User: Which surface of the target does this 78-residue minibinder cover? The target is a DUF3060 domain-containing protein from Dokdonella.
Target sequence: MQRHSLNAALLCLVLASGANTAAADDDAPLFVNTQEGSVDCDGHDVNVTSSNATLTFTGRCKGIYFIGTGTTATIESAELVQATGAGQRVTAKGKVSEVYLIGRDGQFEFEGVGALHLNGNASRVDAKTIDTIDAAGSRNTVHWSSGKPTINDMGSGNVLKPKS
Starting design: MDFDFEEEEFERLLEEIKEKLENSNDEYRELYEFLYATYQNFKALEKKGKPPPEAFKSFLKSMLNILRLLLKKLEAEQ

Computed backbone of the complex, before any changes:
Amino acid sequence: MQRHSLNAALLCLVLASGANTAAADDDAPLFVNTQEGSVDCDGHDVNVTSSNATLTFTGRCKGIYFIGTGTTATIESAELVQATGAGQRVTAKGKVSEVYLIGRDGQFEFEGVGALHLNGNASRVDAKTIDTIDAAGSRNTVHWSSGKPTINDMGSGNVLKPKS
Amino acid sequence: MDFDFEEEEFERLLEEIKEKLENSNDEYRELYEFLYATYQNFKALEKKGKPPPEAFKSFLKSMLNILRLLLKKLEAEQ
Repeated sequence: MQRHSLNAALLCLVLASGANTAAADDDAPLFVNTQEGSVDCDGHDVNVTSSNATLTFTGRCKGIYFIGTGTTATIESAELVQATGAGQRVTAKGKVSEVYLIGRDGQFEFEGVGALHLNGNASRVDAKTIDTIDAAGSRNTVHWSSGKPTINDMGSGNVLKPKS
Repeated sequence: MDFDFEEEEFERLLEEIKEKLENSNDEYRELYEFLYATYQNFKALEKKGKPPPEAFKSFLKSMLNILRLLLKKLEAEQ
């Protein structure tokens, strides 16, 4: 790890395990199943299995993946956000390159989204900008404040409009 | 390059999860149903030649990660 001197002590960690898993451990995703708190992503993928939780994610997340019900999360920065389940409430700052939403009754707020993949039902997405919307599922609402997304709506009853 | 491998893995994971759901709670069953229904919807669109190629590929990979997380969540409750 570059935060500490990379000297002979790091080689001892590899030998202690009897298996060379150190490189995979450095890139391993974080697993979060807590009900409350703050998690420093520190450039990792993050897998969140909590339900009914209130969580804050700081630092730079790679991909962050939620599976559960009723979690409220605030994300400082992520490259990819995926939320699966009912009643998820996720807010992310910065620009998220890809967003995948599955489930129902979700509420999502973003500053910028590259590609939005909306496969939910009765969910709401608010963003400042969205480059592309691929929507399936039904009765979802997507609003954006500026720009002109490329829209591919394959669902029914979706409302995909600029915010007025 | 062969998207059939990812579909086969997805279907295998769905069956494994389905077997473990028999003694689980309603939350896990609803999560499974969301994923199953979403996958079946994309399969139906694929038969009509309508899925966007890159969107379907990226979506399937994301769904595989979620299926693995669901399985992990179920196993932790065993």

Advisor: It covers a patch made of neighbouring strands and the loops beside them. The target's strands offer greasy and aromatic side chains (Ile67, Ile102, Tyr65, Tyr100) among polar ones (Thr69, Gln82, Thr84). Its loops add Ser51, Arg104, Asn119, Ala136 and Met154. The binder lays helices 2 and 3 across this patch. Everything here, poses and changes in binding alike, is a computational model's prediction; none of it has been observed in an experiment.

User: Asn41 sits on helix 2, at the edge near the target's Ala136. Is asparagine 41 to arginine likely to be harmful to binding?

Advisor: Yes, it is predicted to be harmful, so the starting design stays the best so far. Asn41 only just reaches the target's Ala136. With arginine there, the model finds no placement it trusts. A likely reason is that a long, charged side chain suits the space beside a small, nonpolar alanine poorly.

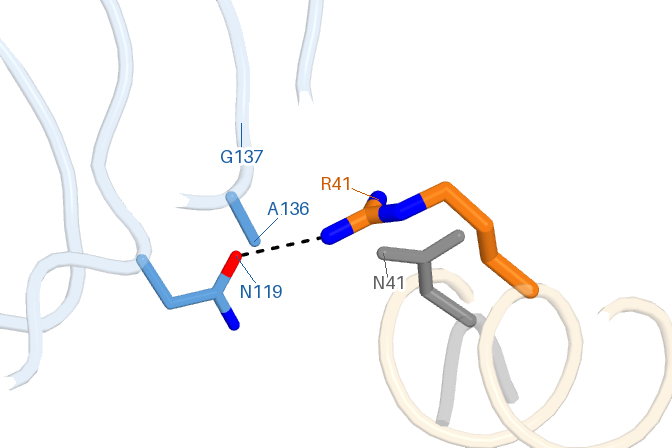
Asparagine 41 to arginine, with the target's Asn119, Ala136 and Gly137 in blue, the old side chain in gray and the new one in orange. Each close-up shows one of several predicted models, with close polar atoms joined by dashes; the text goes by what most predictions agree on, which may be fewer bonds.

User: Next, Glu27, also on helix 2. Does the glutamate 27 to threonine variant show enhanced affinity over the best design so far?

Advisor: No, the predicted affinity is greatly diminished, and the substitution is dropped. Glu27 hydrogen-bonds to the target's Ser51 and Thr69, including Thr69's backbone, and also lies against Thr69. The threonine variant has no reliable pose. Threonine can still hydrogen-bond, but it is shorter and uncharged, so it probably cannot replace that network.

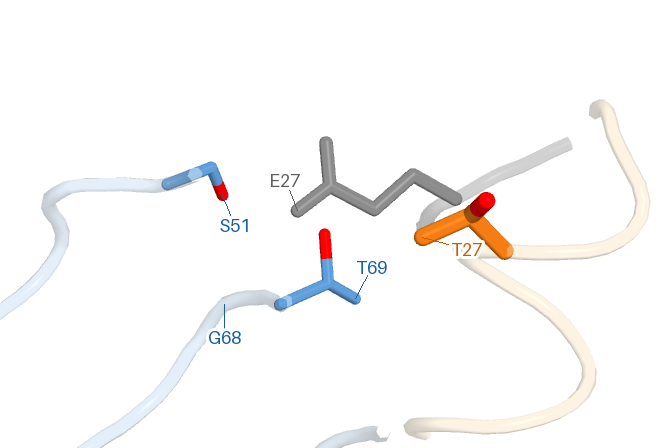
Glutamate 27 to threonine, beside the target's Ser51, Gly68 and Thr69.

User: What if the replacement is large but still has a hydroxyl? Is the glutamate 27 to tyrosine variant a stronger binder?

Advisor: No, it is predicted to be a much weaker binder, and Glu27 stays. The same bonds to Ser51 and Thr69 are at stake, and again the model commits to no pose. Tyrosine has a polar tip, but it is bulky and lacks the negative charge, which probably makes it a poor stand-in for glutamate.

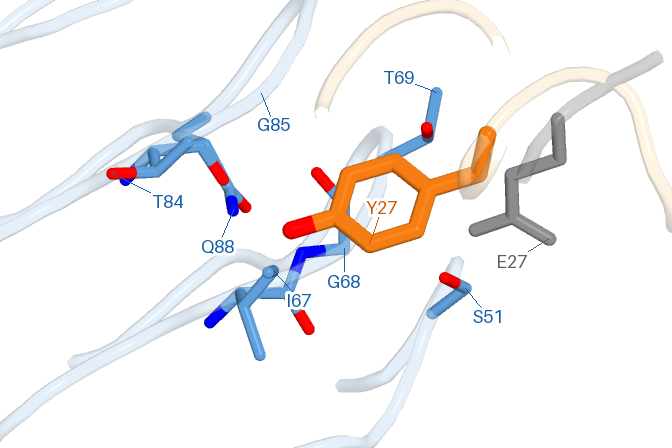
Glutamate 27 to tyrosine, with the variant laid onto the earlier design's pose near the target's Ser51, Gly68 and Thr69.

User: Thr38 is further along helix 2, against the target's Asn119. Is threonine 38 to alanine likely to be harmful?

Advisor: No, it is likely neutral by the model's estimate, and without a gain it isn't carried forward. Thr38 rests on Asn119, while Ala38 touches Ile102 instead. Alanine is small and nonpolar, so contact with an isoleucine is reasonable; one modest contact seems to replace another.

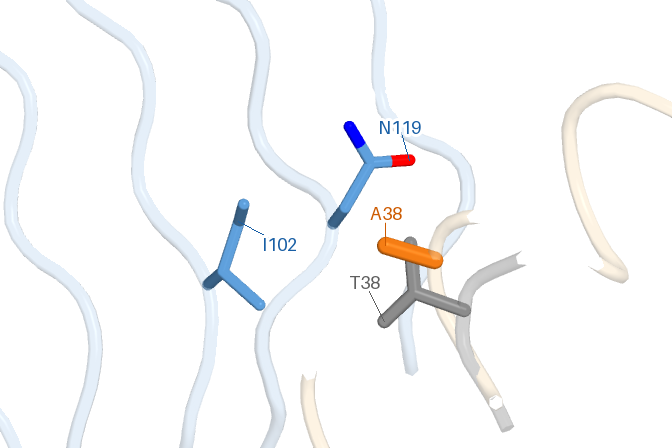
Threonine 38 to alanine, between the target's Ile102 and Asn119.

User: Back to position 27, this time with a greasy side chain. Does the glutamate 27 to leucine variant show enhanced affinity over the best design so far?

Advisor: No, affinity is predicted to be far lower, and the substitution is rejected. Leucine cannot form the hydrogen bonds that Glu27 makes with Ser51 and Thr69, and the model has no dependable pose for the variant. Leaving those polar target groups without a partner is the likely cost.

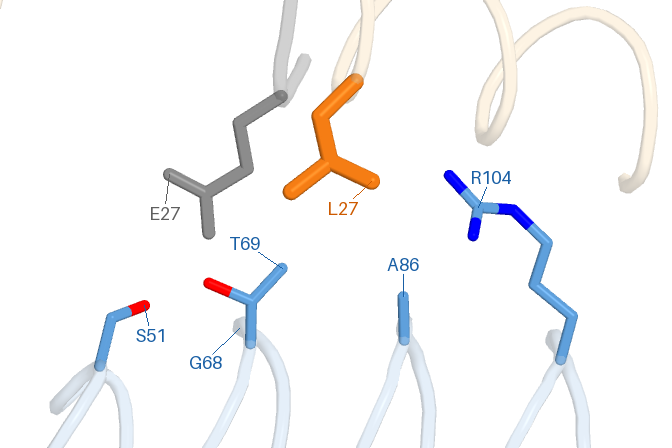
Glutamate 27 to leucine, with the target's Ser51, Gly68 and Thr69 among the residues shown.

User: On helix 3, Ile66 lies against the target's Tyr65 and Ile67. Is the isoleucine 66 to valine variant a stronger binder?

Advisor: No, the model expects a weaker binder, so Ile66 stays. Val66 gives up Tyr65 and Ile67 and touches Gln82 and Thr84 instead. Elsewhere, the binder's Phe34 loses its contact with the target's Ala86. Swapping greasy neighbours for more polar ones may explain part of the drop.

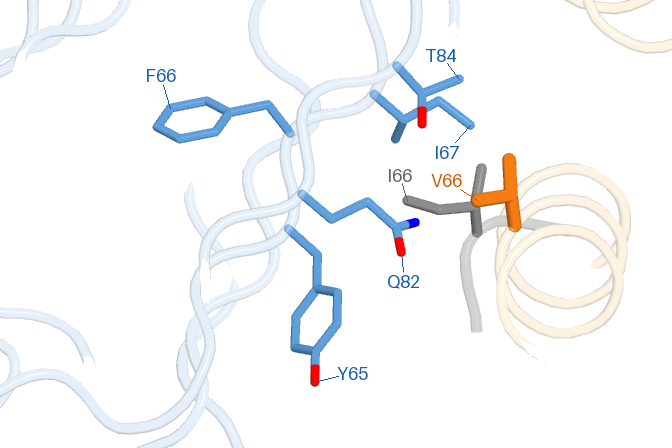
Isoleucine 66 to valine, near the target's Tyr65, Ile67, Gln82 and Thr84.

User: Ser62, one turn earlier on helix 3, hydrogen-bonds to the target's Gln82 and touches Tyr100. Is serine 62 to histidine likely to be harmful?

Advisor: No, it is likely beneficial according to the predictions, and histidine 62 is carried forward. The hydrogen bond to Gln82 goes, but His62 lies against both Leu80 and Tyr100. A larger, aromatic side chain probably covers this part of the strands better than a small serine does.

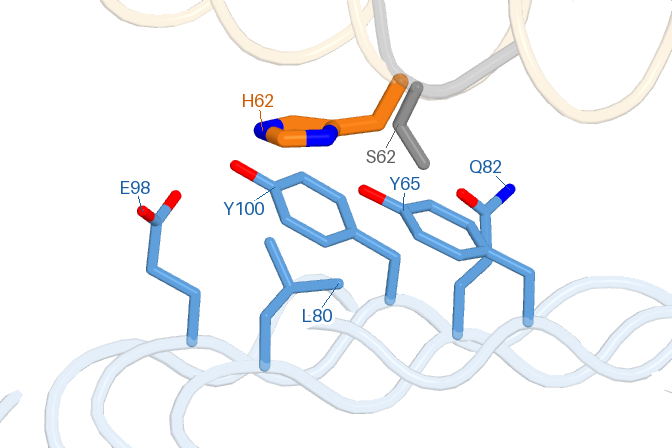
Serine 62 to histidine, with the target's Leu80, Gln82 and Tyr100.

User: With His62 in place, Asn41 hydrogen-bonds to the backbone of the target's Ala136. Does the asparagine 41 to arginine variant show enhanced affinity in this setting?

Advisor: No, predicted affinity is greatly diminished, and Asn41 is kept. Arg41 loses that bond and comes only marginally near Asn119. The whole pose shifts: Leu35 leaves Thr84, Leu45 leaves Met154 and Met63 leaves Ile102. The longer, charged side chain probably doesn't fit where the compact asparagine does.

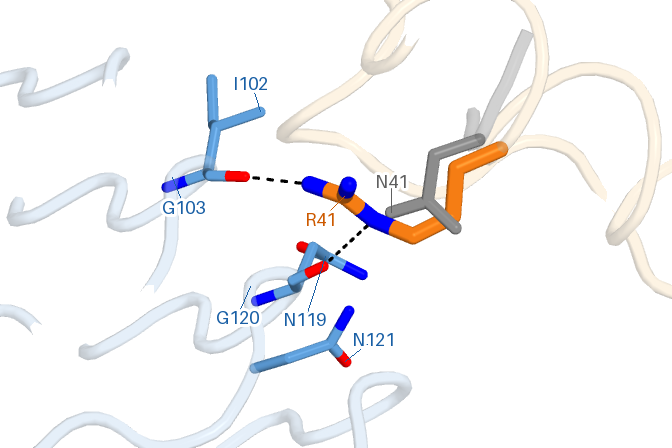
Asparagine 41 to arginine in the design with histidine 62, the old binder laid onto the new pose, near the target's Ile102 and Asn119.

User: In this design Ile66 touches the target's Tyr65, Gln82 and Thr84. Is the isoleucine 66 to alanine variant a stronger binder?

Advisor: Yes, it is predicted to be stronger, and alanine 66 joins histidine 62 in the best design so far. Ala66 itself makes only marginal contact with Ile67, Gln82 and Thr84. The gains are elsewhere: Leu45 reaches Ala136, the backbone of His62 hydrogen-bonds to Gln82, and Lys73 rests on Thr49. Perhaps the smaller side chain lets the helices settle closer. Size alone isn't the answer, though, since valine, also smaller than isoleucine, was predicted to be worse in the starting design.

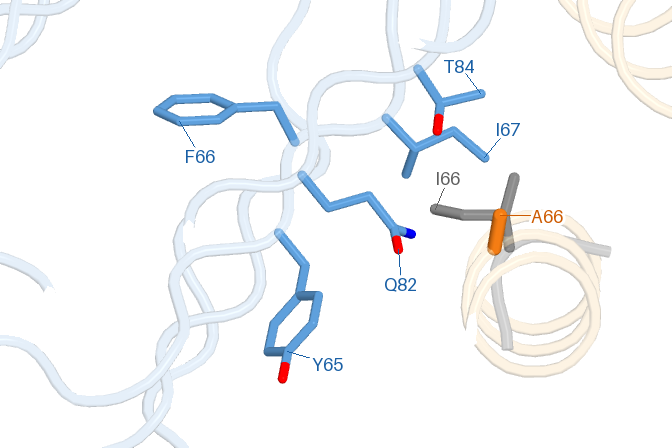
Isoleucine 66 to alanine, near the target's Tyr65, Ile67, Gln82 and Thr84.

User: Does position 62 still need its ring? Is histidine 62 to alanine likely to be harmful?

Advisor: Yes, it is likely harmful in the model's view, so His62 stays. Ala62 keeps the backbone hydrogen bond to Gln82 and some contact with Tyr100, but loses Leu80 and the packing against Gln82. Phe34 also moves, gaining Ile102 but leaving Gly85, Ala86 and Arg104. The simplest inference is that alanine is too small to cover what histidine covers.

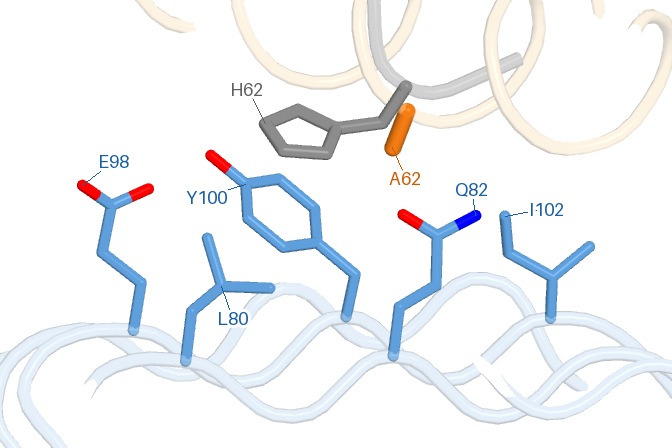
Histidine 62 to alanine, with the target's Leu80, Gln82, Tyr100 and Ile102.

User: Phe42, on helix 2, rests on the target's Ala136. Does the phenylalanine 42 to glutamate variant show enhanced affinity over the best design so far?

Advisor: No, the predicted affinity is comparable, and Phe42 is retained. Glu42 gives up Ala136 and hydrogen-bonds to Asn119. A polar contact seems to make up for a lost greasy one, which suggests that this edge of the interface accepts either kind.

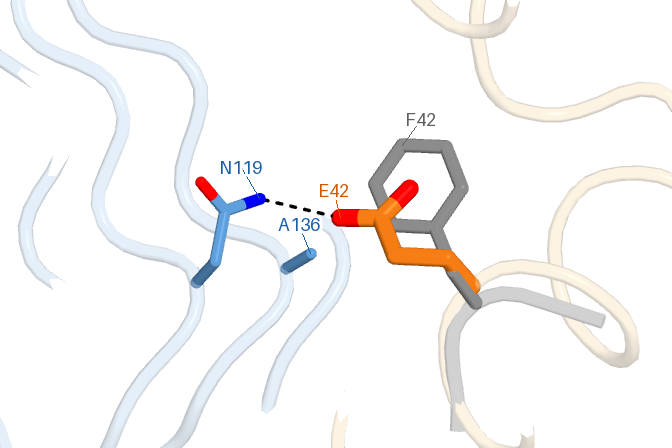
Phenylalanine 42 to glutamate, with the target's Asn119 and Ala136.

User: Phe34 is nearer the middle of helix 2, against the target's Gly85, Ala86, Gly103 and Arg104. Is the phenylalanine 34 to isoleucine variant a stronger binder?

Advisor: Yes, the model ranks it as a stronger binder, and isoleucine 34 is carried forward with His62 and Ala66. Ile34 keeps Gly85, Ala86 and Gly103, and trades Arg104 for Ile102. Ala66 also settles against Thr84. A compact, greasy side chain probably suits these small residues and the neighbouring isoleucine better than a broad ring.

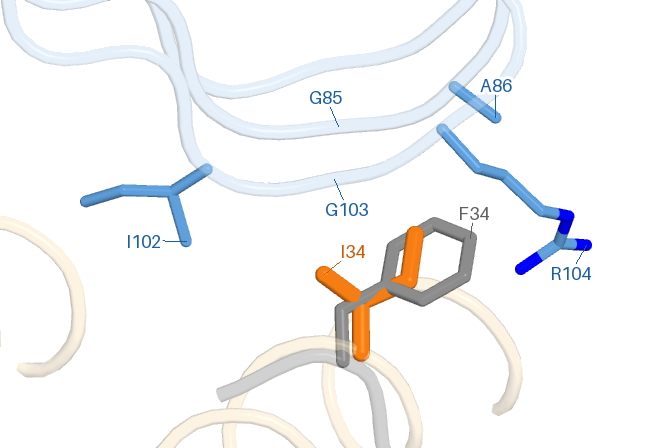
Phenylalanine 34 to isoleucine, among the target's Gly85, Ala86, Ile102, Gly103 and Arg104.

User: Ala55, on helix 3, has no steady contact with the target. Is alanine 55 to lysine likely to be harmful?

Advisor: No, it is likely neutral in the predictions, and it isn't adopted. Lys55 forms a salt bridge with the target's Asp134, yet the ranking hardly moves. Water stabilises both charges when they are apart, so pairing them may gain little.

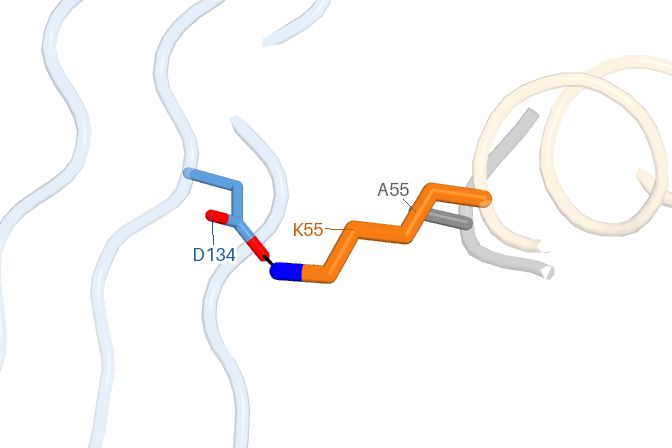
Alanine 55 to lysine, with the target's Asp134.

User: Lys20 is on helix 1, which makes no listed contact with the target. Does the lysine 20 to leucine variant show enhanced affinity?

Advisor: No, its predicted affinity is comparable, and Lys20 stays. Neither side chain has a steady target contact, so little change in binding is to be expected.

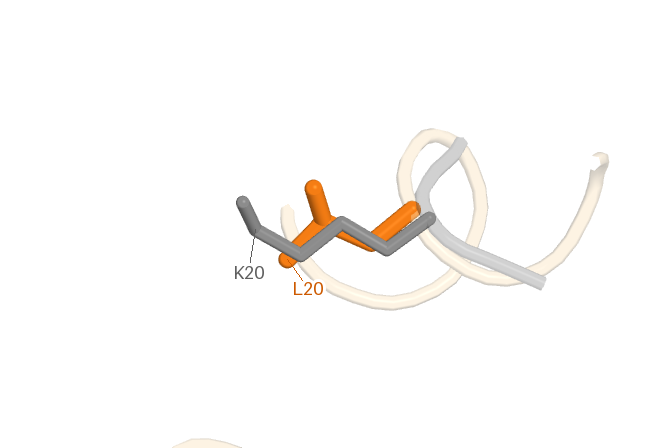
Lysine 20 to leucine, with no target residue close enough to be drawn.

User: Thr38 now touches both Ile102 and Asn119 of the target. Is the threonine 38 to alanine variant a stronger binder in this design?

Advisor: No, it is predicted to bind about as well, and Thr38 is kept. Ala38 leaves Ile102, but its backbone hydrogen-bonds to Asn119. Around it, Asn41 bonds to Asn119 and Phe59 reaches His117, while Met63 loses Ile102 and Ser58 swaps a hydrogen bond with Tyr100 for simple packing. These gains and losses appear to offset one another.

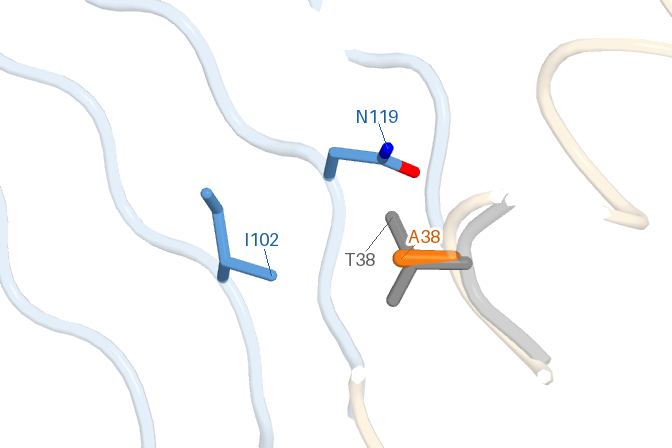
Threonine 38 to alanine in the later design, with the target's Ile102 and Asn119.

User: Which design comes out best overall?

Advisor: The one carrying serine 62 to histidine, isoleucine 66 to alanine and phenylalanine 34 to isoleucine. It is predicted to bind far better than the starting design, and the model is confident of its interface.
Final design: MDFDFEEEEFERLLEEIKEKLENSNDEYRELYEILYATYQNFKALEKKGKPPPEAFKSFLKHMLNALRLLLKKLEAEQ

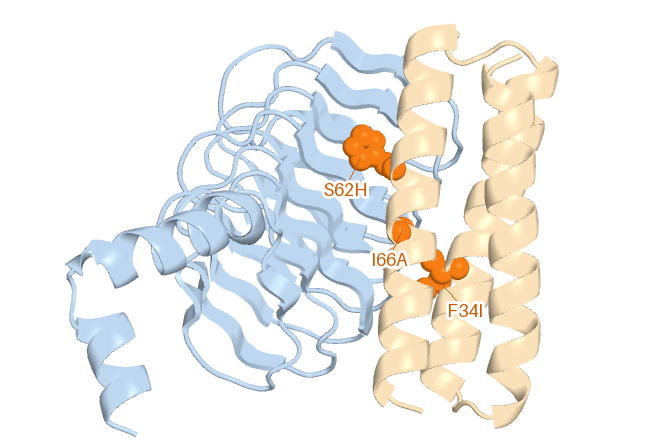
The whole final complex, target in pale blue and binder in pale orange, with the side chains that differ from the start as orange spheres.

User: So what does this target want from a binder?

Advisor: The predictions favor a glutamate at 27, to hydrogen-bond with the target's Ser51 and Thr69; threonine, tyrosine and leucine all fail there by a wide margin. At 34, near Gly85, Ala86 and Ile102, they favor a compact greasy side chain over phenylalanine. At 62, histidine does better against Tyr100 than either serine or alanine.

Position 66 favors alanine, but with some doubt: valine was tried only before histidine 62 arrived, and the contacts don't fully explain the difference. At 41, a compact asparagine near Ala136 is preferred, and arginine is best avoided. Positions 38 and 42 tolerate the changes tried, while new side chains at 20 and 55 bring no predicted gain, even with an added salt bridge.

Other contacts were never varied, so their worth is inferred from the pose alone: Leu31, Leu69 and Leu70 cover Ile67, and Glu30 pairs with Arg104. Keeping them is the cautious choice.